An acidic surface with exposed hydrophobic side chains poses a chemical problem: a binder must cover the greasy patches without leaving nearby carboxylates stripped of water and unpaired. The acyl carrier protein of Actinomyces graevenitzii presented such a surface, largely helical, to an antibody Fv.

Target sequence: MAHERSEIVKAIAQIVNEETGVDAARVVEGASFAADLDIDSLDLLSITTRIEEHFNITIADTQATALRTVGEAVDLVASLES

Starting antibody: VH: EVQLVESGGGLVQPGGSLRLSCAASGFTFFALIYHWVRQAPGKGLEWVASIDVITGNTYYADSVKGRFTISADTSKNTAYLQMNSLRAEDTAVYYCARAVISRSDRSIPKDYWGQGTLVTVSS VL: DIQMTQSPSSLSASVGDRVTITCRASQSRDNYFAWYQQKPGKAPKLLIYSASTLQSGVPSRFSGSRSGTDFTLTISSLQPEDFATYYCQQYYKGRLTFGQGTKVEIK

Structure prediction before any mutation:
């Protein structure tokens, strides 16, 4: 089932908070995982596993490690749901 | 066969420099983070430095910050530790460890360690 | 910085004993907490990751648990090959912190 972007952002923000402790309010589409949120590649792969579970989608490891911003993660989820 | 092999250790005078290498081979999936961890004779494990090979971010223990530099060459599957201004307390076996993740193959170990390379800093 | 206090620093036990090693962290995070075993002259070997998940190939007599900021490694029935030093380790934002180690000696 496809989700609106705002729903995807909200779910990702909650997952990021649960996995890393980063304040969900900081998890906005323009935020860079590494530069803005101090999320390393290990955290990002854990986050993407939770995203896969939440949205019932499959994200390749190469797609996961290519994500730079929250907005890119939202784009990826939206594309994989369609 | 997955292997990590450290090299570059040896005897050096205080104030000297050494460059350690950690060559990775046999990996068929993502390498995420290299760690350098050292162990002084008869002592416990001490983390030294890390590099996230995807973002390029580096991290250092306070005891080595400003003196050591970690780097990686992903085309050679190799991480490096440049050690400058060496002190007697830097004497240790230096281990390279590499965190890997494959979400599709659960049989693969989550981290790998090399055999260690001895660095001795002595007059 | 996360501080790790591991106890005891050493212990002696008989084959078949239940052994418990505790590591107290100044901050509590499950997903990147690990236990390592190290035998003399060897690199550390991962036993448990994510506080309680057993690494592949590790005997089921090893287990990990957490209560608040206290993490515990348990060996349910000590075997002769379990003579080693054990370290807790936490990963946080690219940084590792190790406990001081616990040397387990077989009586």

Residues are numbered sequentially along each chain, with antibody residues labelled heavy or light. All structures and binding changes came from a computer model's assessment of predicted interfaces, and none was measured. Each mutant was made from, and compared with, the baseline: the best design up to that point.

## Mutant 1

Heavy L32E was combined with light Y32W/G94P. Heavy L32, in CDR-H1, had rested on target S41 and L45. Light Y32, in CDR-L1, had touched target L42 and hydrogen-bonded to D43, while the backbone of light G94, in CDR-L3, had bonded to target D40.

The combination was predicted to impair binding severely and was dropped. The model could not place the antibody reliably. A carboxylate beside a target leucine was a plausible liability, but the three mutations could not be separated.

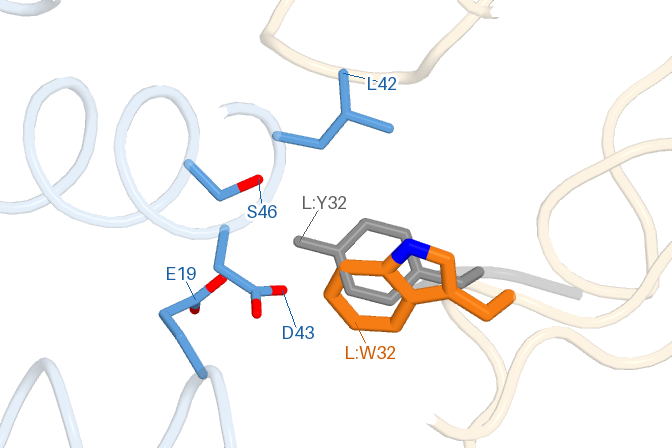
Light Y32W near target L42 and D43, with the old side chain gray, the new one orange and target residues blue. The close-ups each come from a single predicted structure, whose polar contacts are dashed; the text counts only contacts that most of the models share.

## Mutant 2

In heavy F30I/T55L, the original phenylalanine had lain against target D61 and T65, and the CDR-H2 threonine had only grazed target A34 and S41.

A large improvement in binding was predicted, and this mutant became the baseline. Heavy I30 kept only the D61 contact, but heavy L55 spread across target A34, D40, S41 and R68, and the heavy I54 backbone gained a hydrogen bond to target R68. Leucine probably filled space that threonine could not reach, although neither mutation was tested alone.

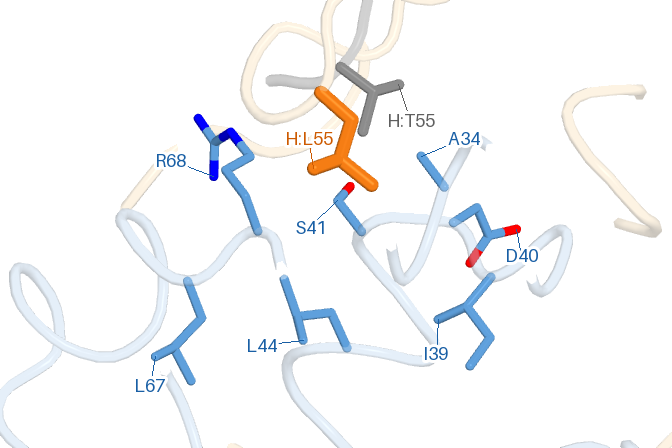
Heavy T55L among target A34, D40, S41 and R68.

## Mutant 3

Light R29I/Y32R/K93S changed the light chain alone. Light R29 had formed salt bridges with target E19 and D43, light Y32 had engaged target L42 and D43, and light K93 had brushed target D38 and D40.

These mutations were expected to hurt and were not kept. Light R32 paired with target D43 and bonded to the E19 backbone, but light I29 and S93 found no lasting partners, and light Y91 let go of target D40 and L42. One new arginine apparently could not offset those losses.

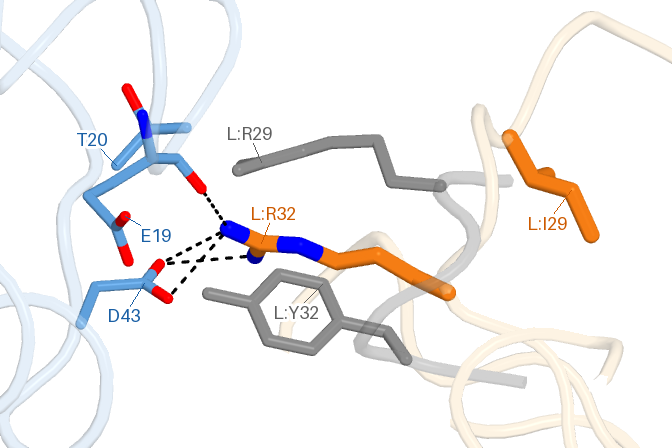
Light R29I/Y32R near target E19, T20 and D43, with the old binder laid onto the new pose.

## Mutant 4

Heavy L32F/I101M was joined by light Y91E. Heavy L32 had covered target L42 and L45, heavy I101 in CDR-H3 had met L45, and light Y91 had lain on target D40 and L42, hydrogen-bonding to the aspartate.

Binding was predicted to suffer, so the baseline stood. The pose shifted: heavy M101 reached both target leucines, heavy F32 made only glancing contact, and light E91 sat close to target D40. Repulsion between those carboxylates may have contributed, as may the awkward fit of the ring.

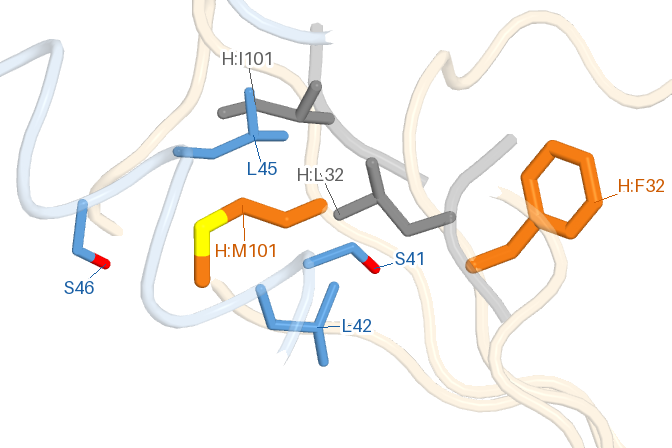
Heavy L32F/I101M beside target S41, L42 and L45.

## Mutant 5

Heavy L32D put an aspartate in place of the leucine covering target L42 and L45.

This mutation was expected to hurt and was discarded. Heavy D32 made a backbone hydrogen bond to target S41, leaving heavy I30 and A31 to take up contact with the target leucines. A short, charged side chain was probably a poor cover for this nonpolar patch.

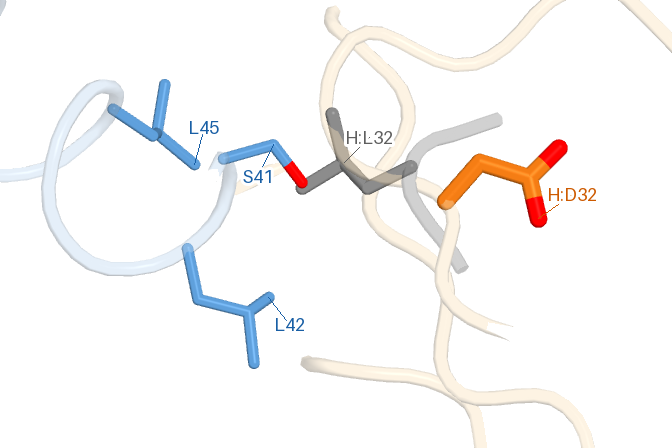
Heavy L32D near target S41, L42 and L45.

## Mutant 6

Heavy L55Q/A99S altered the leucine lying across target A34, D40, S41 and R68, together with a CDR-H3 alanine that had no persistent contact.

The model predicted impaired binding, and the pair was set aside. Heavy Q55 retained target A34 and S41 but lost D40 and R68, while heavy S99 scarcely reached target L42. Glutamine seemed to fill the space less well than leucine, though the serine may also have mattered.

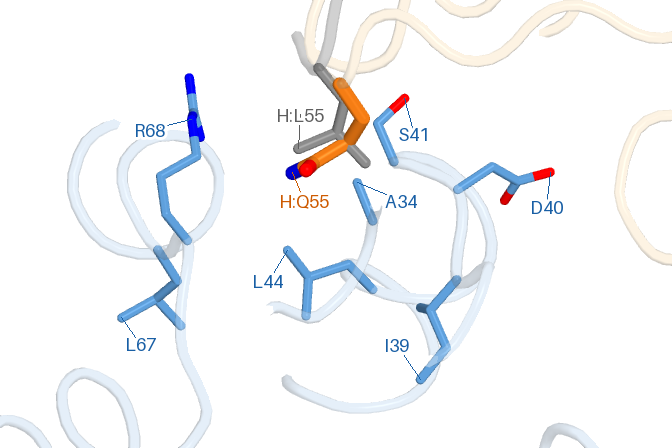
Heavy L55Q among target A34, D40, S41 and R68.

## Mutant 7

Heavy R106Y accompanied light R29I/Y32R. Heavy R106, in CDR-H3, had formed a salt bridge with target E52. Light R29 had paired with target E19 and D43, and light Y32 had contacted target L42 and D43.

Together they were expected to hurt, leaving the baseline in place. Heavy Y106 settled on target T49, and light I29 lost contact. Light R32 paired with target D40 and D43, but light Y91 again disengaged. Giving up two arginines for one probably suited this acidic surface poorly.

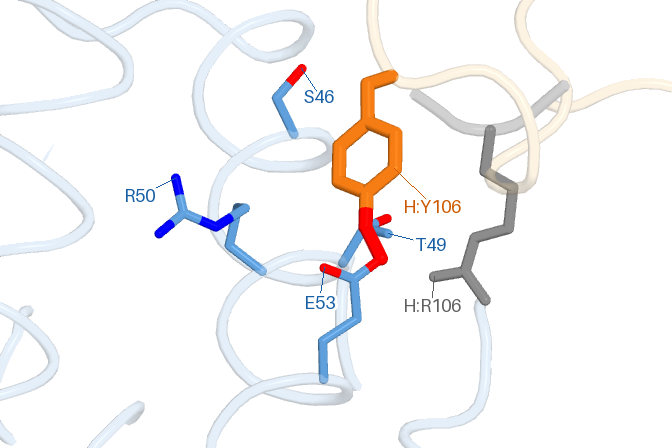
Heavy R106Y near target S46, T49, R50 and E53, with the old binder laid onto the new pose.

## Mutant 8

Heavy D52E lengthened a CDR-H2 side chain by one methylene group. The aspartate had hydrogen-bonded to both the backbone and the side chain of target S41.

Despite the conserved charge, a severe loss of binding was predicted, and the mutation was rejected. No dependable model of the complex emerged. Hydrogen bonds demand precise distances and angles, so glutamate probably overshot a position that aspartate fitted closely.

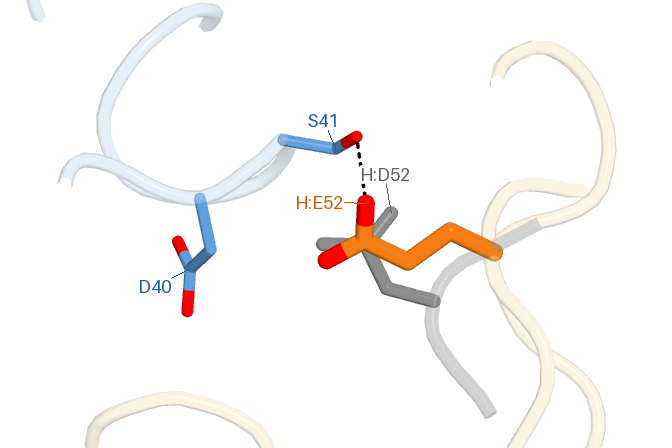
Heavy D52E beside target D40 and S41.

## Mutant 9

Heavy D111M replaced a CDR-H3 aspartate that had no stable contact with the target.

The mutation was predicted to improve binding and entered the baseline. Methionine made no stable contact either, and heavy R103 lost its salt bridge with target D61, so the contacts did not explain the gain. Removing negative charge from the partner of an acidic protein, or altering the loop's shape, might have been responsible.

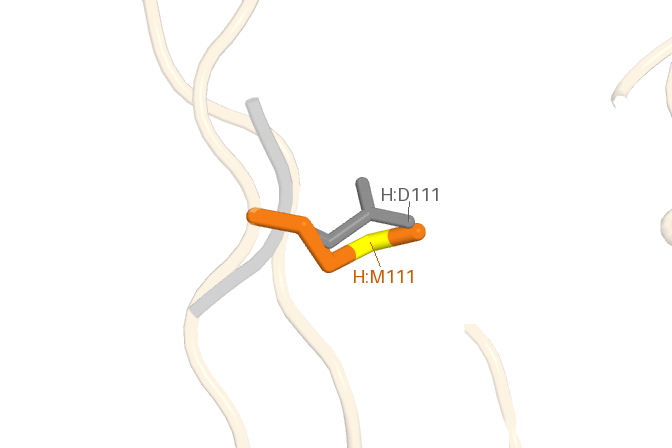
Heavy D111M, with no target residue close enough to be drawn.

## Mutant 10

Light Y32R was next made alone. The tyrosine had leaned on target L42 and hydrogen-bonded to D43 and the adjoining backbone.

Predicted binding was essentially unchanged, and the baseline kept its tyrosine. Light R32 maintained contact with target L42, paired with D43 and bonded to S46. However, light R29 lost its links to target D43 and the E19 backbone, suggesting an even trade between arginines. The losses in mutants 3 and 7 therefore probably involved the accompanying mutations, of which light R29I was common to both.

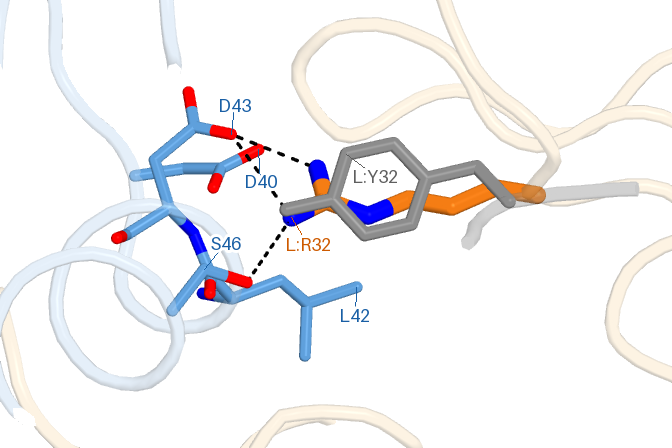
Light Y32R among target D40, L42, D43 and S46.

## Mutant 11

Heavy I54E/N57G changed two CDR-H2 residues. The isoleucine had packed against target S41 and T65, with its backbone bonded to R68, and the asparagine had skimmed target A34.

The pair was expected to hurt badly and went no further. Heavy E54 kept target T65 and R68, but both it and heavy L55 lost their packing against target S41. Heavy G57 made no lasting contact. Added negative charge and a more flexible backbone could each have loosened the loop's grip.

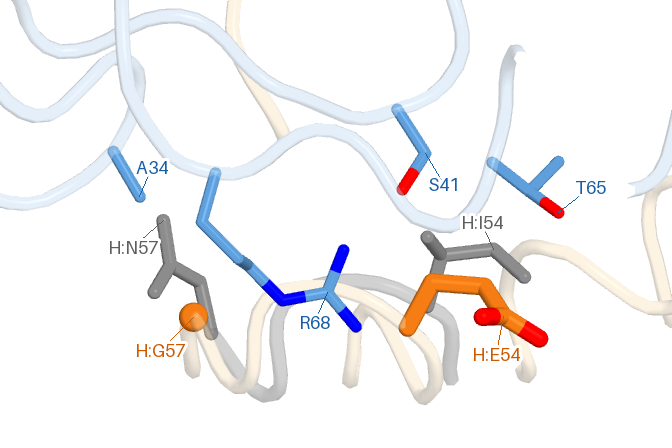
Heavy I54E/N57G near target A34, S41, T65 and R68.

## Mutant 12

Heavy R106L/S107F lay in CDR-H3. In this baseline, the arginine had crossed target L45, formed salt bridges with E52 and D61, and bonded to the I59 backbone. The serine had nestled against target S46 and T49.

The substitutions were predicted to impair binding and were not retained. Heavy L106 covered target L45, S46 and T49, while heavy F107 found no steady partner. As with tyrosine at heavy 106, nonpolar contact seemingly failed to replace charge pairing, although both mutants carried other changes.

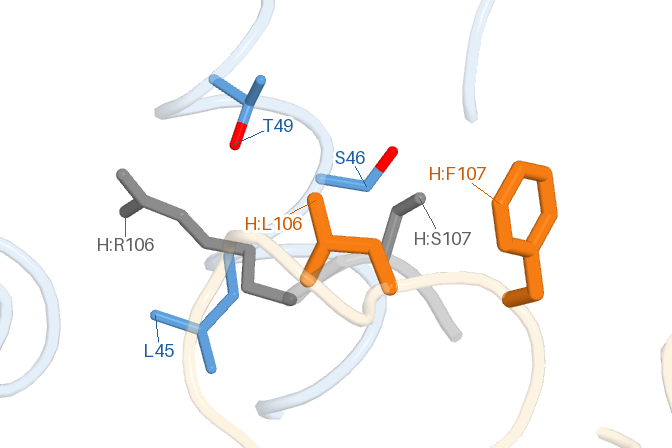
Heavy R106L/S107F near target L45, S46 and T49, with the old binder laid onto the new pose.

## Mutant 13

Heavy I33F was combined with light Y32R/G94P. Heavy I33, in CDR-H1, had touched target L42, light Y32 had engaged target L42 and D43, and light G94 had been only marginally in contact with target D40.

This set was expected to help, and all three mutations were carried forward. Heavy F33 spanned target D40 and L42, light R32 repeated its contacts from mutant 10, and light P94 had no steady contact. Heavy R106 gained a bond to target T48, although heavy D52 now lay near the like-charged target D40. Since light Y32R alone had been neutral, the gain probably required the broader phenylalanine, a proline-stiffened loop, or both. Light G94P, also present in mutant 1, was evidently tolerable here.

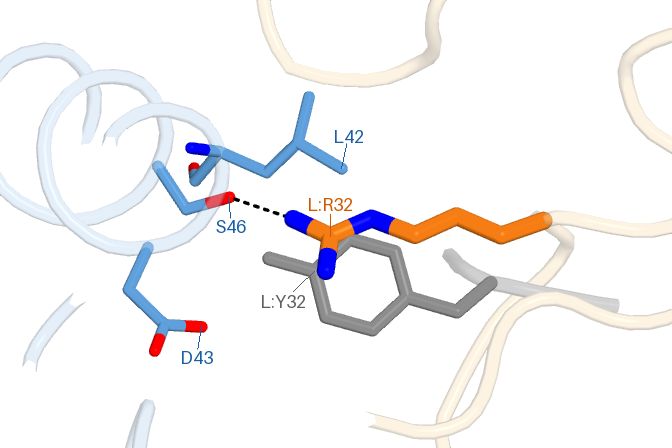
Light Y32R beside target L42, D43 and S46.

## Mutant 14

Heavy L55V shortened the side chain that by now touched target A34, D40, S41, L44 and R68.

Valine was predicted to impair binding, so leucine stayed. Heavy V55 reached only target A34. Together with the threonine and glutamine variants, this suggested that the position needed both nonpolar character and sufficient reach.

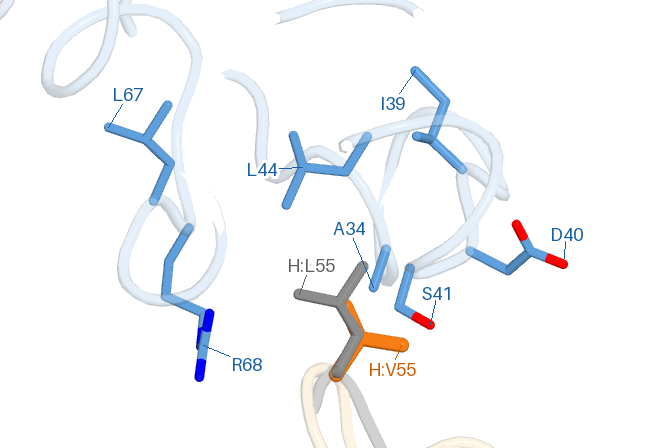
Heavy L55V among target A34, D40, S41, L44 and R68.

## Mutant 15

Heavy N57R/S107I was paired with light Y91R. Heavy N57 had bonded to the target I39 backbone, heavy S107 had touched target S46, and light Y91 had bonded to target D40 while resting on L42.

The expected effect was to hurt binding, and the baseline was retained. Heavy R57 and light R91 formed salt bridges with target D38 and D40, respectively. Yet heavy I107 hardly met the target, and heavy I101 and R106 lost contacts with target D61 and I59. The new charge pairs apparently did not repay the disturbed fit, although no single mutation could be blamed.

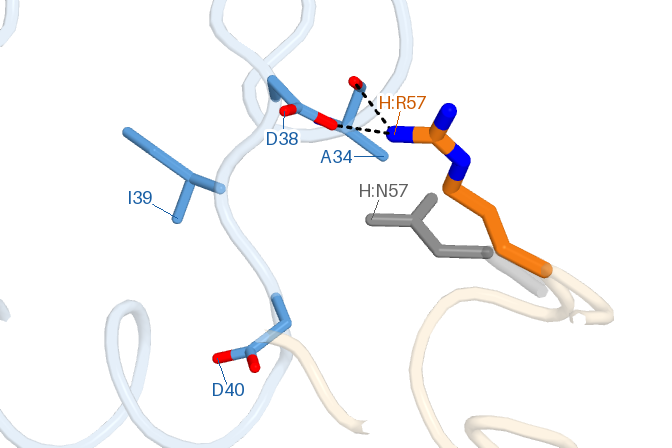
Heavy N57R near target A34, D38, I39 and D40.

## Mutant 16

Light Y92F removed the hydroxyl from a CDR-L3 tyrosine that had no regular contact with the target.

It was expected to make little difference and was not adopted. Light F92 just brushed target L42, while nearby contacts with target D40 and S41 were reshuffled. The hydroxyl probably contributed little at this peripheral position.

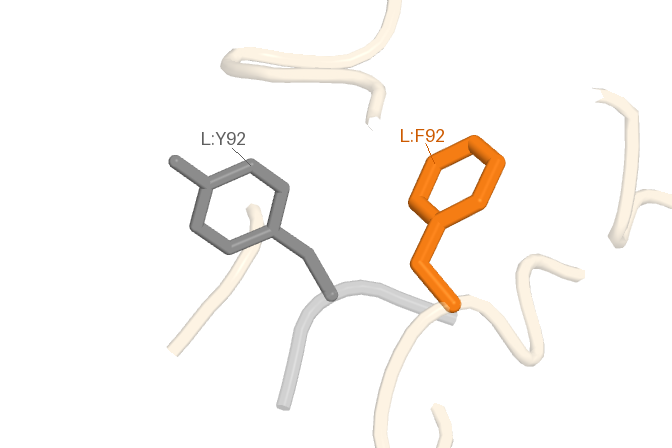
Light Y92F, with no target residue close enough to be drawn.

## Mutant 17

Heavy L32T was made with light R32V. The leucine had rested on target L45, and the arginine had engaged target L42, D43 and S46.

Impaired binding was predicted, and neither mutation was kept. Heavy T32 touched target S41 and L42 instead of L45, while light V32 lost steady contact altogether. Valine could supply neither the reach nor the polar bonds of tyrosine or arginine, a likely cost, though the threonine may have added to it.

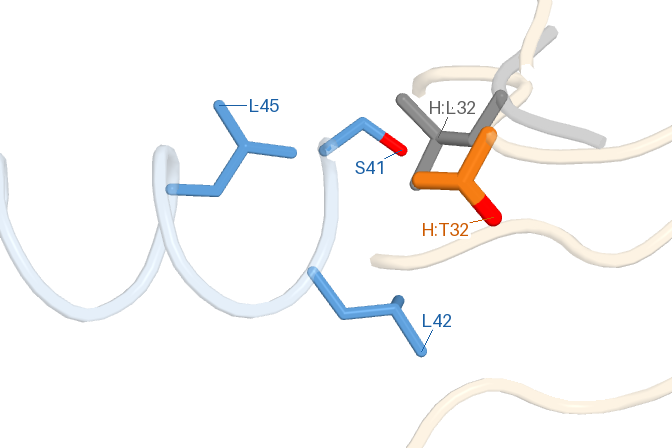
Heavy L32T near target S41, L42 and L45.

## What the predictions favored

The best design was mutant 13, carrying heavy F30I/I33F/T55L/D111M and light Y32R/G94P. Its interface was modelled with confidence, and it was predicted to bind far better than the starting antibody.

Final antibody: VH: EVQLVESGGGLVQPGGSLRLSCAASGFTFIALFYHWVRQAPGKGLEWVASIDVILGNTYYADSVKGRFTISADTSKNTAYLQMNSLRAEDTAVYYCARAVISRSDRSIPKMYWGQGTLVTVSS VL: DIQMTQSPSSLSASVGDRVTITCRASQSRDNRFAWYQQKPGKAPKLLIYSASTLQSGVPSRFSGSRSGTDFTLTISSLQPEDFATYYCQQYYKPRLTFGQGTKVEIK

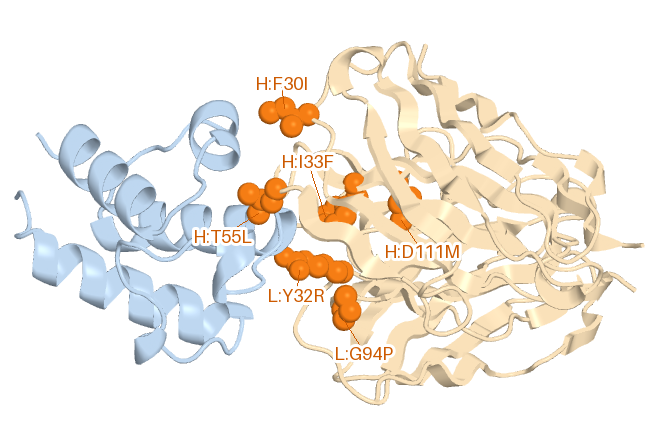
The final complex, with the target pale blue, the binder pale orange and side chains that differ from the start shown as orange spheres.

The predictions favored a close fit around target D40 and S41: aspartate at heavy 52 to bond to the serine, leucine at heavy 55 to reach across both, and, less certainly, isoleucine at heavy 54. Target L42 and L45 were best served by nonpolar cover, supplied by heavy L32, F33, I101 and P109 and by light Y91, whose hydroxyl also bonded to target D40.

The surrounding acids suited long side chains able to donate hydrogen bonds. Heavy R106 paired with target E52 and D61, light K93 paired with target D43, and either tyrosine or arginine served at light 32.

The model disfavored lengthening heavy D52, shortening heavy L55, and every mutant that introduced a carboxylate at the interface. Mutants that removed light R29 or heavy R106 also fared poorly, though these changes were never isolated. Extra arginines were not enough by themselves: positive charge appeared useful only where it preserved the surrounding fit.